Student: The target is a STAS/SEC14 domain-containing protein from Sphingomonas: MSIDAYSINVDPSRHLVDIAVRGLWTVETVSRYRTDIAQVIGTLRAHGCAVGQHLTLLDITGFIVQVQEVTALLAGMAAEPEFATRCAAIVVEAPLLRMQARRVLPHYGVFAERGPALEWLLSDRPAAPE

The starting antibody Fv, numbered sequentially along each chain, is: VH: QVQLVQSGAEVKKPGSSVKVSCKASGYTFTNRNIHWVRQAPGQGLEWMGWIALDDGDTQYNEKFKGRVTITADKSTSTAYMELSSLRSEDTAVYYCARQEKNILYWGQGTTVTVSS VL: DIQMTQSPSSLSASVGDRVTITCKASQNINIYLAWYQQKPGKAPKSLISSARYRQSGVPSRFSGSGSGTDFTLTISSLQPEDFATYFCQQYSSDPWTFGQGTKVEIK

Co-folded model of the target and the binder:
Amino acid sequence: MSIDAYSINVDPSRHLVDIAVRGLWTVETVSRYRTDIAQVIGTLRAHGCAVGQHLTLLDITGFIVQVQEVTALLAGMAAEPEFATRCAAIVVEAPLLRMQARRVLPHYGVFAERGPALEWLLSDRPAAPE
Amino acid sequence: QVQLVQSGAEVKKPGSSVKVSCKASGYTFTNRNIHWVRQAPGQGLEWMGWIALDDGDTQYNEKFKGRVTITADKSTSTAYMELSSLRSEDTAVYYCARQEKNILYWGQGTTVTVSS
Amino acid sequence: DIQMTQSPSSLSASVGDRVTITCKASQNINIYLAWYQQKPGKAPKSLISSARYRQSGVPSRFSGSGSGTDFTLTISSLQPEDFATYFCQQYSSDPWTFGQGTKVEIK
Repeated sequence: MSIDAYSINVDPSRHLVDIAVRGLWTVETVSRYRTDIAQVIGTLRAHGCAVGQHLTLLDITGFIVQVQEVTALLAGMAAEPEFATRCAAIVVEAPLLRMQARRVLPHYGVFAERGPALEWLLSDRPAAPE
Repeated sequence: QVQLVQSGAEVKKPGSSVKVSCKASGYTFTNRNIHWVRQAPGQGLEWMGWIALDDGDTQYNEKFKGRVTITADKSTSTAYMELSSLRSEDTAVYYCARQEKNILYWGQGTTVTVSS
Repeated sequence: DIQMTQSPSSLSASVGDRVTITCKASQNINIYLAWYQQKPGKAPKSLISSARYRQSGVPSRFSGSGSGTDFTLTISSLQPEDFATYFCQQYSSDPWTFGQGTKVEIK
């Protein structure tokens, strides 16, 4: 069975965008994704979430190695002010890929699993000693 | 409240090394980086590197060119920074800082004085 | 490496004044900028992250703005306890880098 290239779930009350990406993308896939994310950000603005105030969960565990053109387009998108995020977590299963993610995305929290990533994003306070 | 407790002040001779400890009193060690930042007297902040507590991954500022080694002991939630081949210009306050999201929580600092 | 340049290097102001400190990045860092306050003999304290997100417990007179390369920290009504040195810091890419600091002195 075919699986969608990505899914985007929005929780406006928590200002959360939950993204899962899968498979091998084409340039057309990036174009659709950009449009859909832009619409999601617009929806969040209608719920009082200013640019750069939403939280992002990015699950790439379903992603395989992408061609250079796709990675360049995604990097360009991430650098645009319209797509800025207050705090982001990336879910990366393989240890080597997590090490790489820390170097490329030093402003992202890097996690092996969705649960801890989501808990980290939704924390209202810094972690405190007991 | 995140607490970081660093080891005490040190006086060192040029050419020696110093190892500063930083104990974190936190229960969530995964996906938490410990940063080391120093501040020479009357000067700004200078980032030295970080260690990821979950797997020991490290990243260093090129400026220190193999003189700095950052390690951690997960069982004691303690990070270490060792600076070798000390020079008088290494006299500074050395801070560890625990990264939580986009926020750094700083230890109290450790004064290292390098003099002959 | 991304260079962070603050202006001014120091300033003197009176209680109640509006104080503005700027920080310029040598390349686009989006909103990935933090502001810190450091009092003499103390460790830095985080004030603002993501250019404008004020940390818990930070008085509302502190605000941040900007994106891309140009950022501003504003203290709307300076208080005696705001006497400190302020640093910006980018966390967009490694190595993380700090501005040289702005010393705020109360007249």

Tutor: All structures and changes in binding here are computed rather than measured.

Student: Could you check whether light S50Q, Y53P and S93G give the target a stronger partner than the starting template?

Tutor: No, a weaker one is predicted. Light Ser50 hydrogen-bonds to the backbone of target Arg86, whereas glutamine bonds to the backbone of target Gly52 and Thr85 and rests against Arg86. Proline gives up light Tyr53's packing on that arginine, a possible cause. Light position 93 only grazes the target either way.

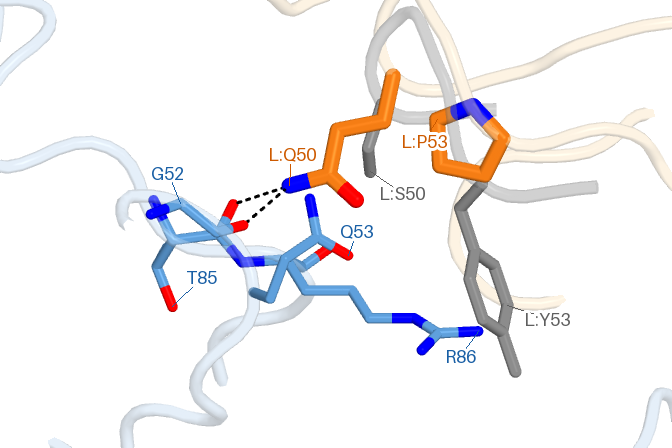
Light S50Q and Y53P, with old side chains gray, new ones orange, and target Gly52, Gln53, Thr85 and Arg86 blue. Each close-up shows one of several predicted models, with close polar atoms joined by dashes; the discussion ignores those that don't recur across predictions.

Student: Pick the word for binding with heavy D54S, D57E and E100T: stronger or weaker?

Tutor: Much weaker, by prediction. In the template, heavy Asp54 forms a salt bridge with target Arg102, heavy Asp57 pairs with both Arg102 and Arg103, and heavy Glu100 has no stable contact. The variant cannot be placed reliably, so disrupted charge pairing is only an inference.

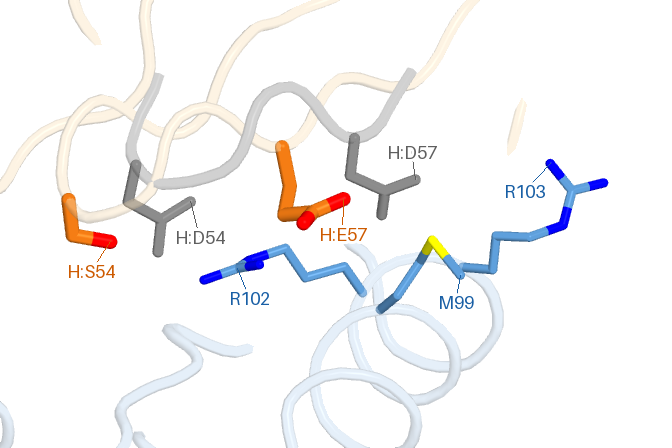
Heavy D57E and D54S beside target Met99, Arg102 and Arg103.

Student: What is the expected outcome of heavy D57L with light I31N?

Tutor: Probably greatly diminished binding. Leucine cannot form heavy Asp57's salt bridges, and asparagine puts a polar group where light Ile31 lies against target Gly52 and Ala84. Either could matter, but there is no trustworthy model of the new contacts.

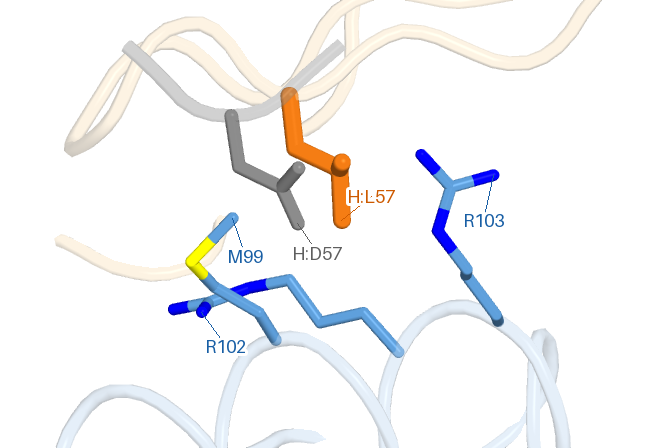
Heavy D57L with target Met99, Arg102 and Arg103.

Student: Imagine the template with only heavy D54W and light N30F and S50Y. How would its affinity compare?

Tutor: Far lower predicted affinity. Bulky aromatics replace three small polar residues that engage target Arg102 and the backbone of Ala79 and Arg86. Crowding or lost polar bonds could be responsible, though how this variant sits is uncertain.

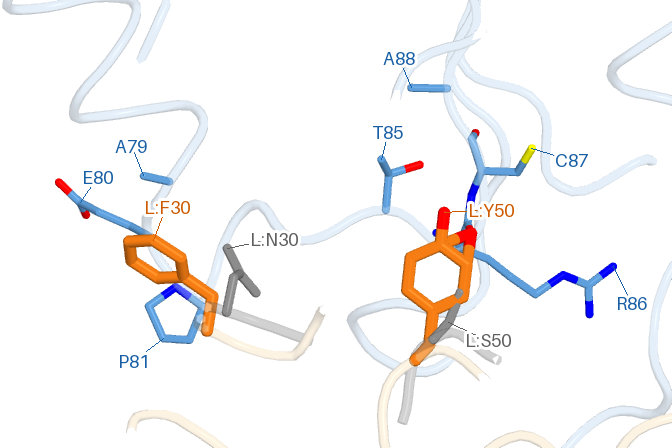
Light N30F and S50Y near target Ala79, Glu80, Thr85 and Arg86.

Student: Do heavy E100I and light N30I make a stronger partner?

Tutor: No, a roughly equivalent one is predicted, so the template stays. Light position 30 trades a backbone hydrogen bond with target Ala79 for packing on it. Heavy position 100 still finds no lasting partner, and heavy Ala52 loses contact with target Arg102.

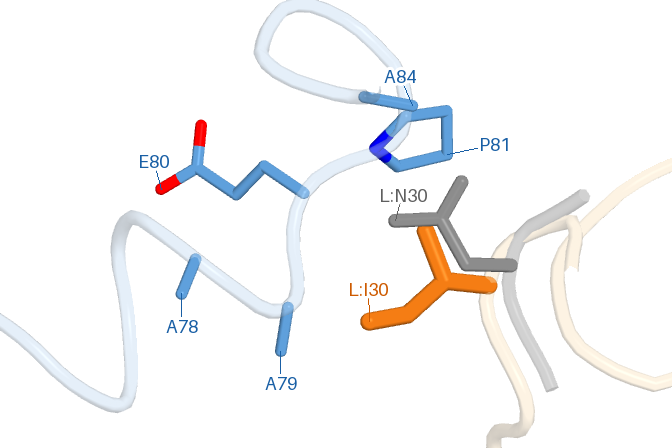
Light N30I beside target Ala78, Ala79 and Pro81.

Student: Stronger or weaker with heavy D54T and D57M plus light Y53A?

Tutor: Much weaker in the prediction, with no dependable bound structure. Two negative charges facing target Arg102 and Arg103 disappear, along with the ring lying on target Arg86. These losses plausibly add up, but their shares cannot be separated.

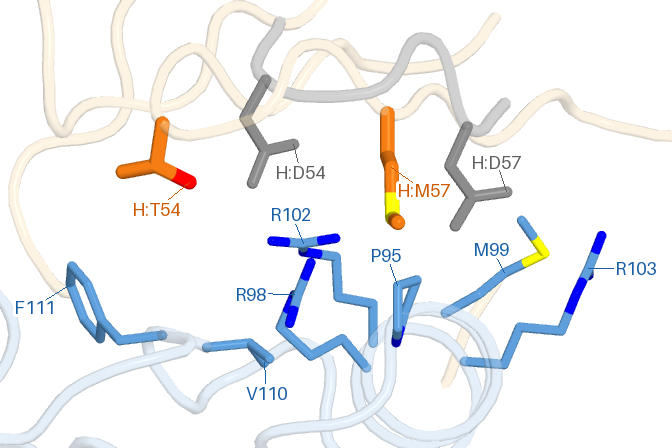
Heavy D57M and D54T near target Arg98, Met99, Arg102 and Arg103.

Student: What should we expect from heavy R32Y with light D94Y?

Tutor: Probably improved binding, and this becomes the template. Heavy Tyr32 packs against target Trp120 as the arginine did, now offering an aromatic ring. Light Tyr94 settles onto target Pro106, which the aspartate only brushed. Aromatic faces suit both tryptophan and proline, so either substitution could contribute.

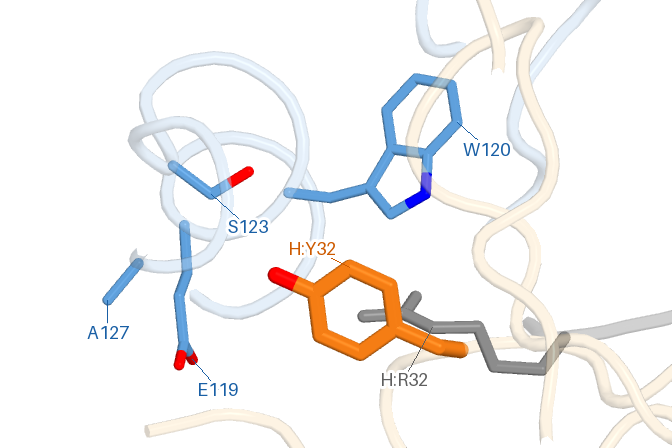
Heavy R32Y with target Glu119, Trp120 and Ser123.

Student: Suppose a variant differs from this template by heavy Y32I and K101V and light Y32N. How does its affinity compare?

Tutor: It is computed to be lower. Heavy Ile32 loses the contact with target Trp120. Heavy Val101 still touches target Cys87 and Trp120 but cannot make the lysine's hydrogen bonds to the backbone of Leu121 and Ser123. Light Asn32 meets target His107 with a smaller side chain. Losing two rings may be part of the cost.

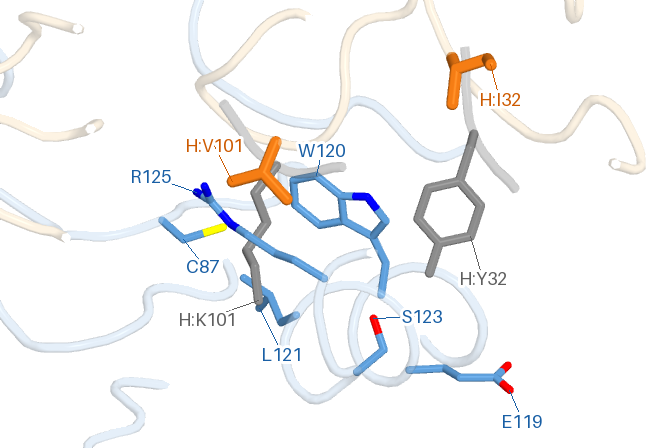
Heavy K101V and Y32I among target Cys87, Trp120, Leu121 and Ser123.

Student: Would light S92Y and S93G give the target a stronger partner?

Tutor: No, a comparable one is expected, and neither is kept. Before and after, both positions merely skim target Pro106, with position 92 also near His107. An added ring apparently offers little unless it lies firmly against something.

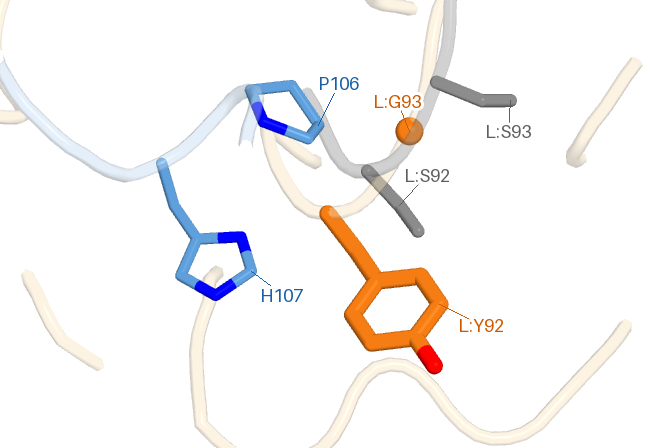
Light S92Y and S93G near target Pro106 and His107.

Student: Which word fits heavy E100W with K101G: stronger or weaker?

Tutor: Stronger, as modelled, and both enter the template. Heavy Glu100 had been hydrogen-bonding to target Ser123. Tryptophan instead spreads across target Leu55, Arg86, Cys87, Trp120 and Asp124, and bonds to Trp120's backbone. Glycine gives up heavy Lys101's hydrogen bonds but removes a positive charge near target Arg86, and may make room for the ring. The binder shifts, losing two bonds to Arg86's backbone, while heavy Tyr32 gains one to target Ser123 and heavy Gln99 one to the backbone of Pro106. Covering this largely hydrophobic patch seems worth the trade.

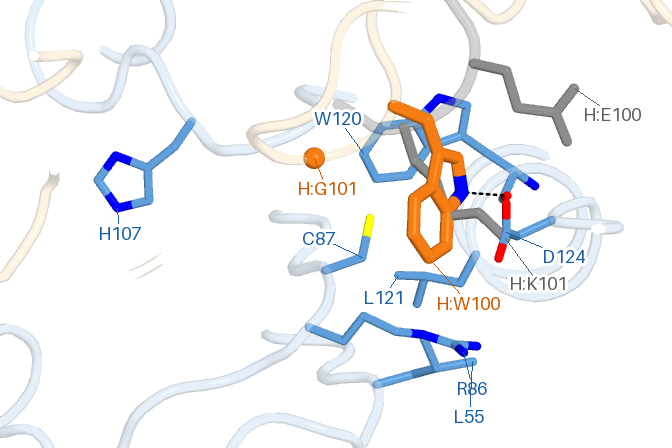
Heavy E100W and K101G among target Leu55, Arg86, Cys87, Trp120 and Asp124.

Student: What is the likely outcome of heavy D57E and Q99N with light Y94D?

Tutor: Binding is expected to drop sharply. Heavy Glu57 keeps both salt bridges, but the binder moves and the backbone of heavy Thr58 loses its hydrogen bond to target Arg103. The shorter heavy Asn99 no longer bonds to target Pro106, and light Asp94 lacks the tyrosine's contact with Arg103. Side-chain length may matter as well as charge.

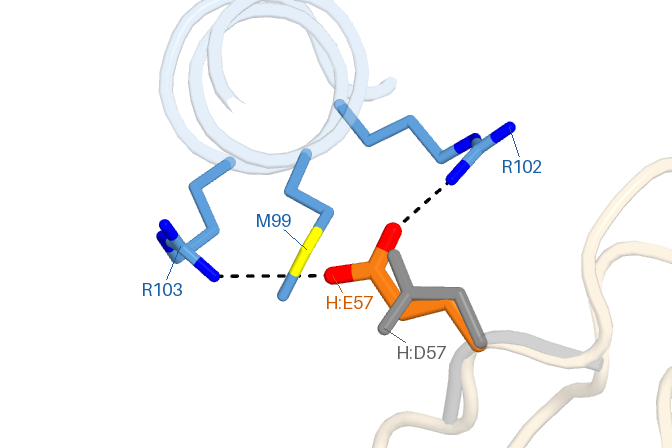
Heavy D57E facing target Met99, Arg102 and Arg103.

Student: Picture the template with heavy D57L and light I31V and Y32R. Where would its affinity fall?

Tutor: Far below the template's, by prediction. Heavy Leu57 touches target Arg102, but both salt bridges go, as does heavy Thr58's bond to Arg103. Light Val31 scarcely reaches target Ala79 and Pro81, where isoleucine packed. Light Arg32 retains target His107 but loses the tyrosine's contacts with Ala78 and Ala79. Both chains appear to lose grip.

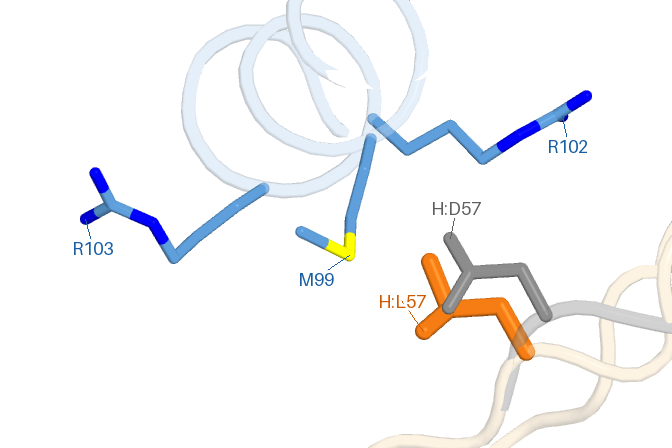
Heavy D57L alongside target Met99, Arg102 and Arg103.

Student: Does the target get a stronger partner from heavy Q99E and G101K with light Y94D?

Tutor: No, the prediction is a weaker one. Heavy Lys101 regains packing on target Cys87 and Trp120 but brings its charge back near Arg86. The binder shifts, and heavy Trp100 leaves target Leu55 and Arg86, suggesting that lysine and tryptophan compete for this patch. Heavy Glu99 and light Asp94 also give up the hydrogen bond and close packing at target Pro106. New contacts with the target's arginines evidently do not compensate.

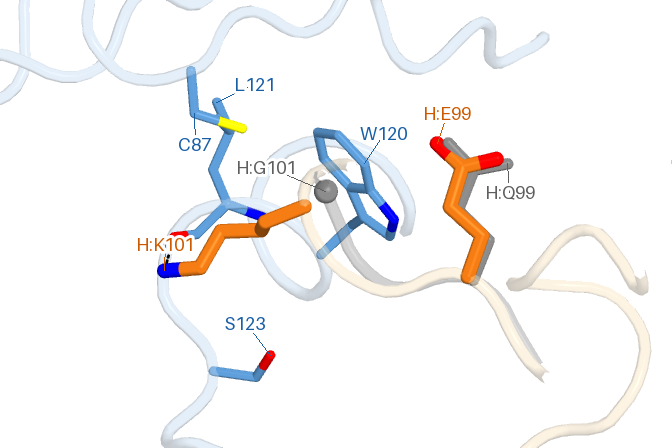
Heavy G101K and Q99E near target Cys87, Trp120 and Leu121, with the old binder laid onto the new pose.

Student: And heavy N31Y and L53P with light R52S: stronger or weaker?

Tutor: Stronger, according to the prediction, so all three are kept. Heavy Asn31 hydrogen-bonded to target Glu119, whereas tyrosine lies across Phe111, Pro116 and Glu119. Heavy position 53 has no consistent contact either way, and light Ser52 drops the arginine's packing on target Pro81. Elsewhere, heavy Trp100 exchanges target Arg86 for Leu121, and heavy Asp54 loses its salt bridge. The new ring is a plausible source of the gain, though no variant isolates it.

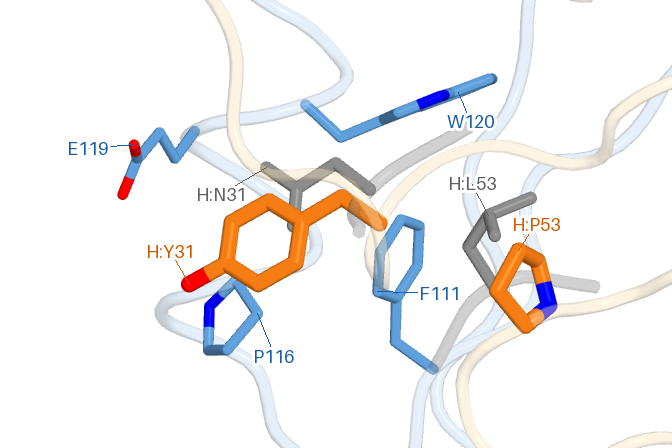
Heavy N31Y and L53P with target Phe111, Pro116, Glu119 and Trp120.

Student: Which design is best overall?

Tutor: That one, with a confidently modelled interface and far better predicted binding than the start. It carries heavy N31Y, R32Y, L53P, E100W and K101G, plus light R52S and D94Y: VH: QVQLVQSGAEVKKPGSSVKVSCKASGYTFTYYNIHWVRQAPGQGLEWMGWIAPDDGDTQYNEKFKGRVTITADKSTSTAYMELSSLRSEDTAVYYCARQWGNILYWGQGTTVTVSS VL: DIQMTQSPSSLSASVGDRVTITCKASQNINIYLAWYQQKPGKAPKSLISSASYRQSGVPSRFSGSGSGTDFTLTISSLQPEDFATYFCQQYSSYPWTFGQGTKVEIK

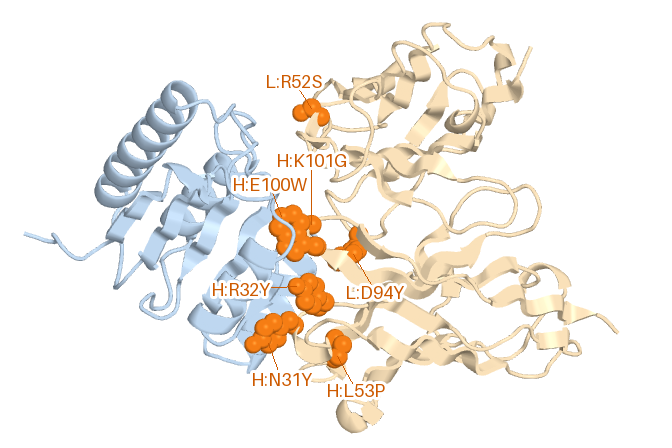
The whole final complex, with the target pale blue, the binder pale orange and side chains that differ from the start as orange spheres.

Student: So what does this target want from a binder?

Tutor: The predictions favor short acidic side chains facing target Arg102 and Arg103, supplied by heavy Asp55 and Asp57 and supported by heavy Trp50 and the backbone of Thr58. They also favor aromatics with a surface to cover: heavy Tyr31 on target Phe111 and Pro116, heavy Tyr32 and Trp100 around target Trp120, light Tyr94 on target Pro106, light Tyr32 and Tyr91 on target His107, and light Tyr53 on target Arg86. Polar heavy Gln99 and light Asn30 and Ser50 add hydrogen bonds to the target's backbone.

They argue against replacing heavy Asp57, since every variant doing so fares far worse, even with glutamate. Variants replacing heavy Asp54 do as badly, although the best design manages without its salt bridge. The predictions also disfavor removing the contacting tyrosines, and prefer glycine to lysine beside heavy Trp100. Because the substitutions always come in groups, each of these preferences remains an inference.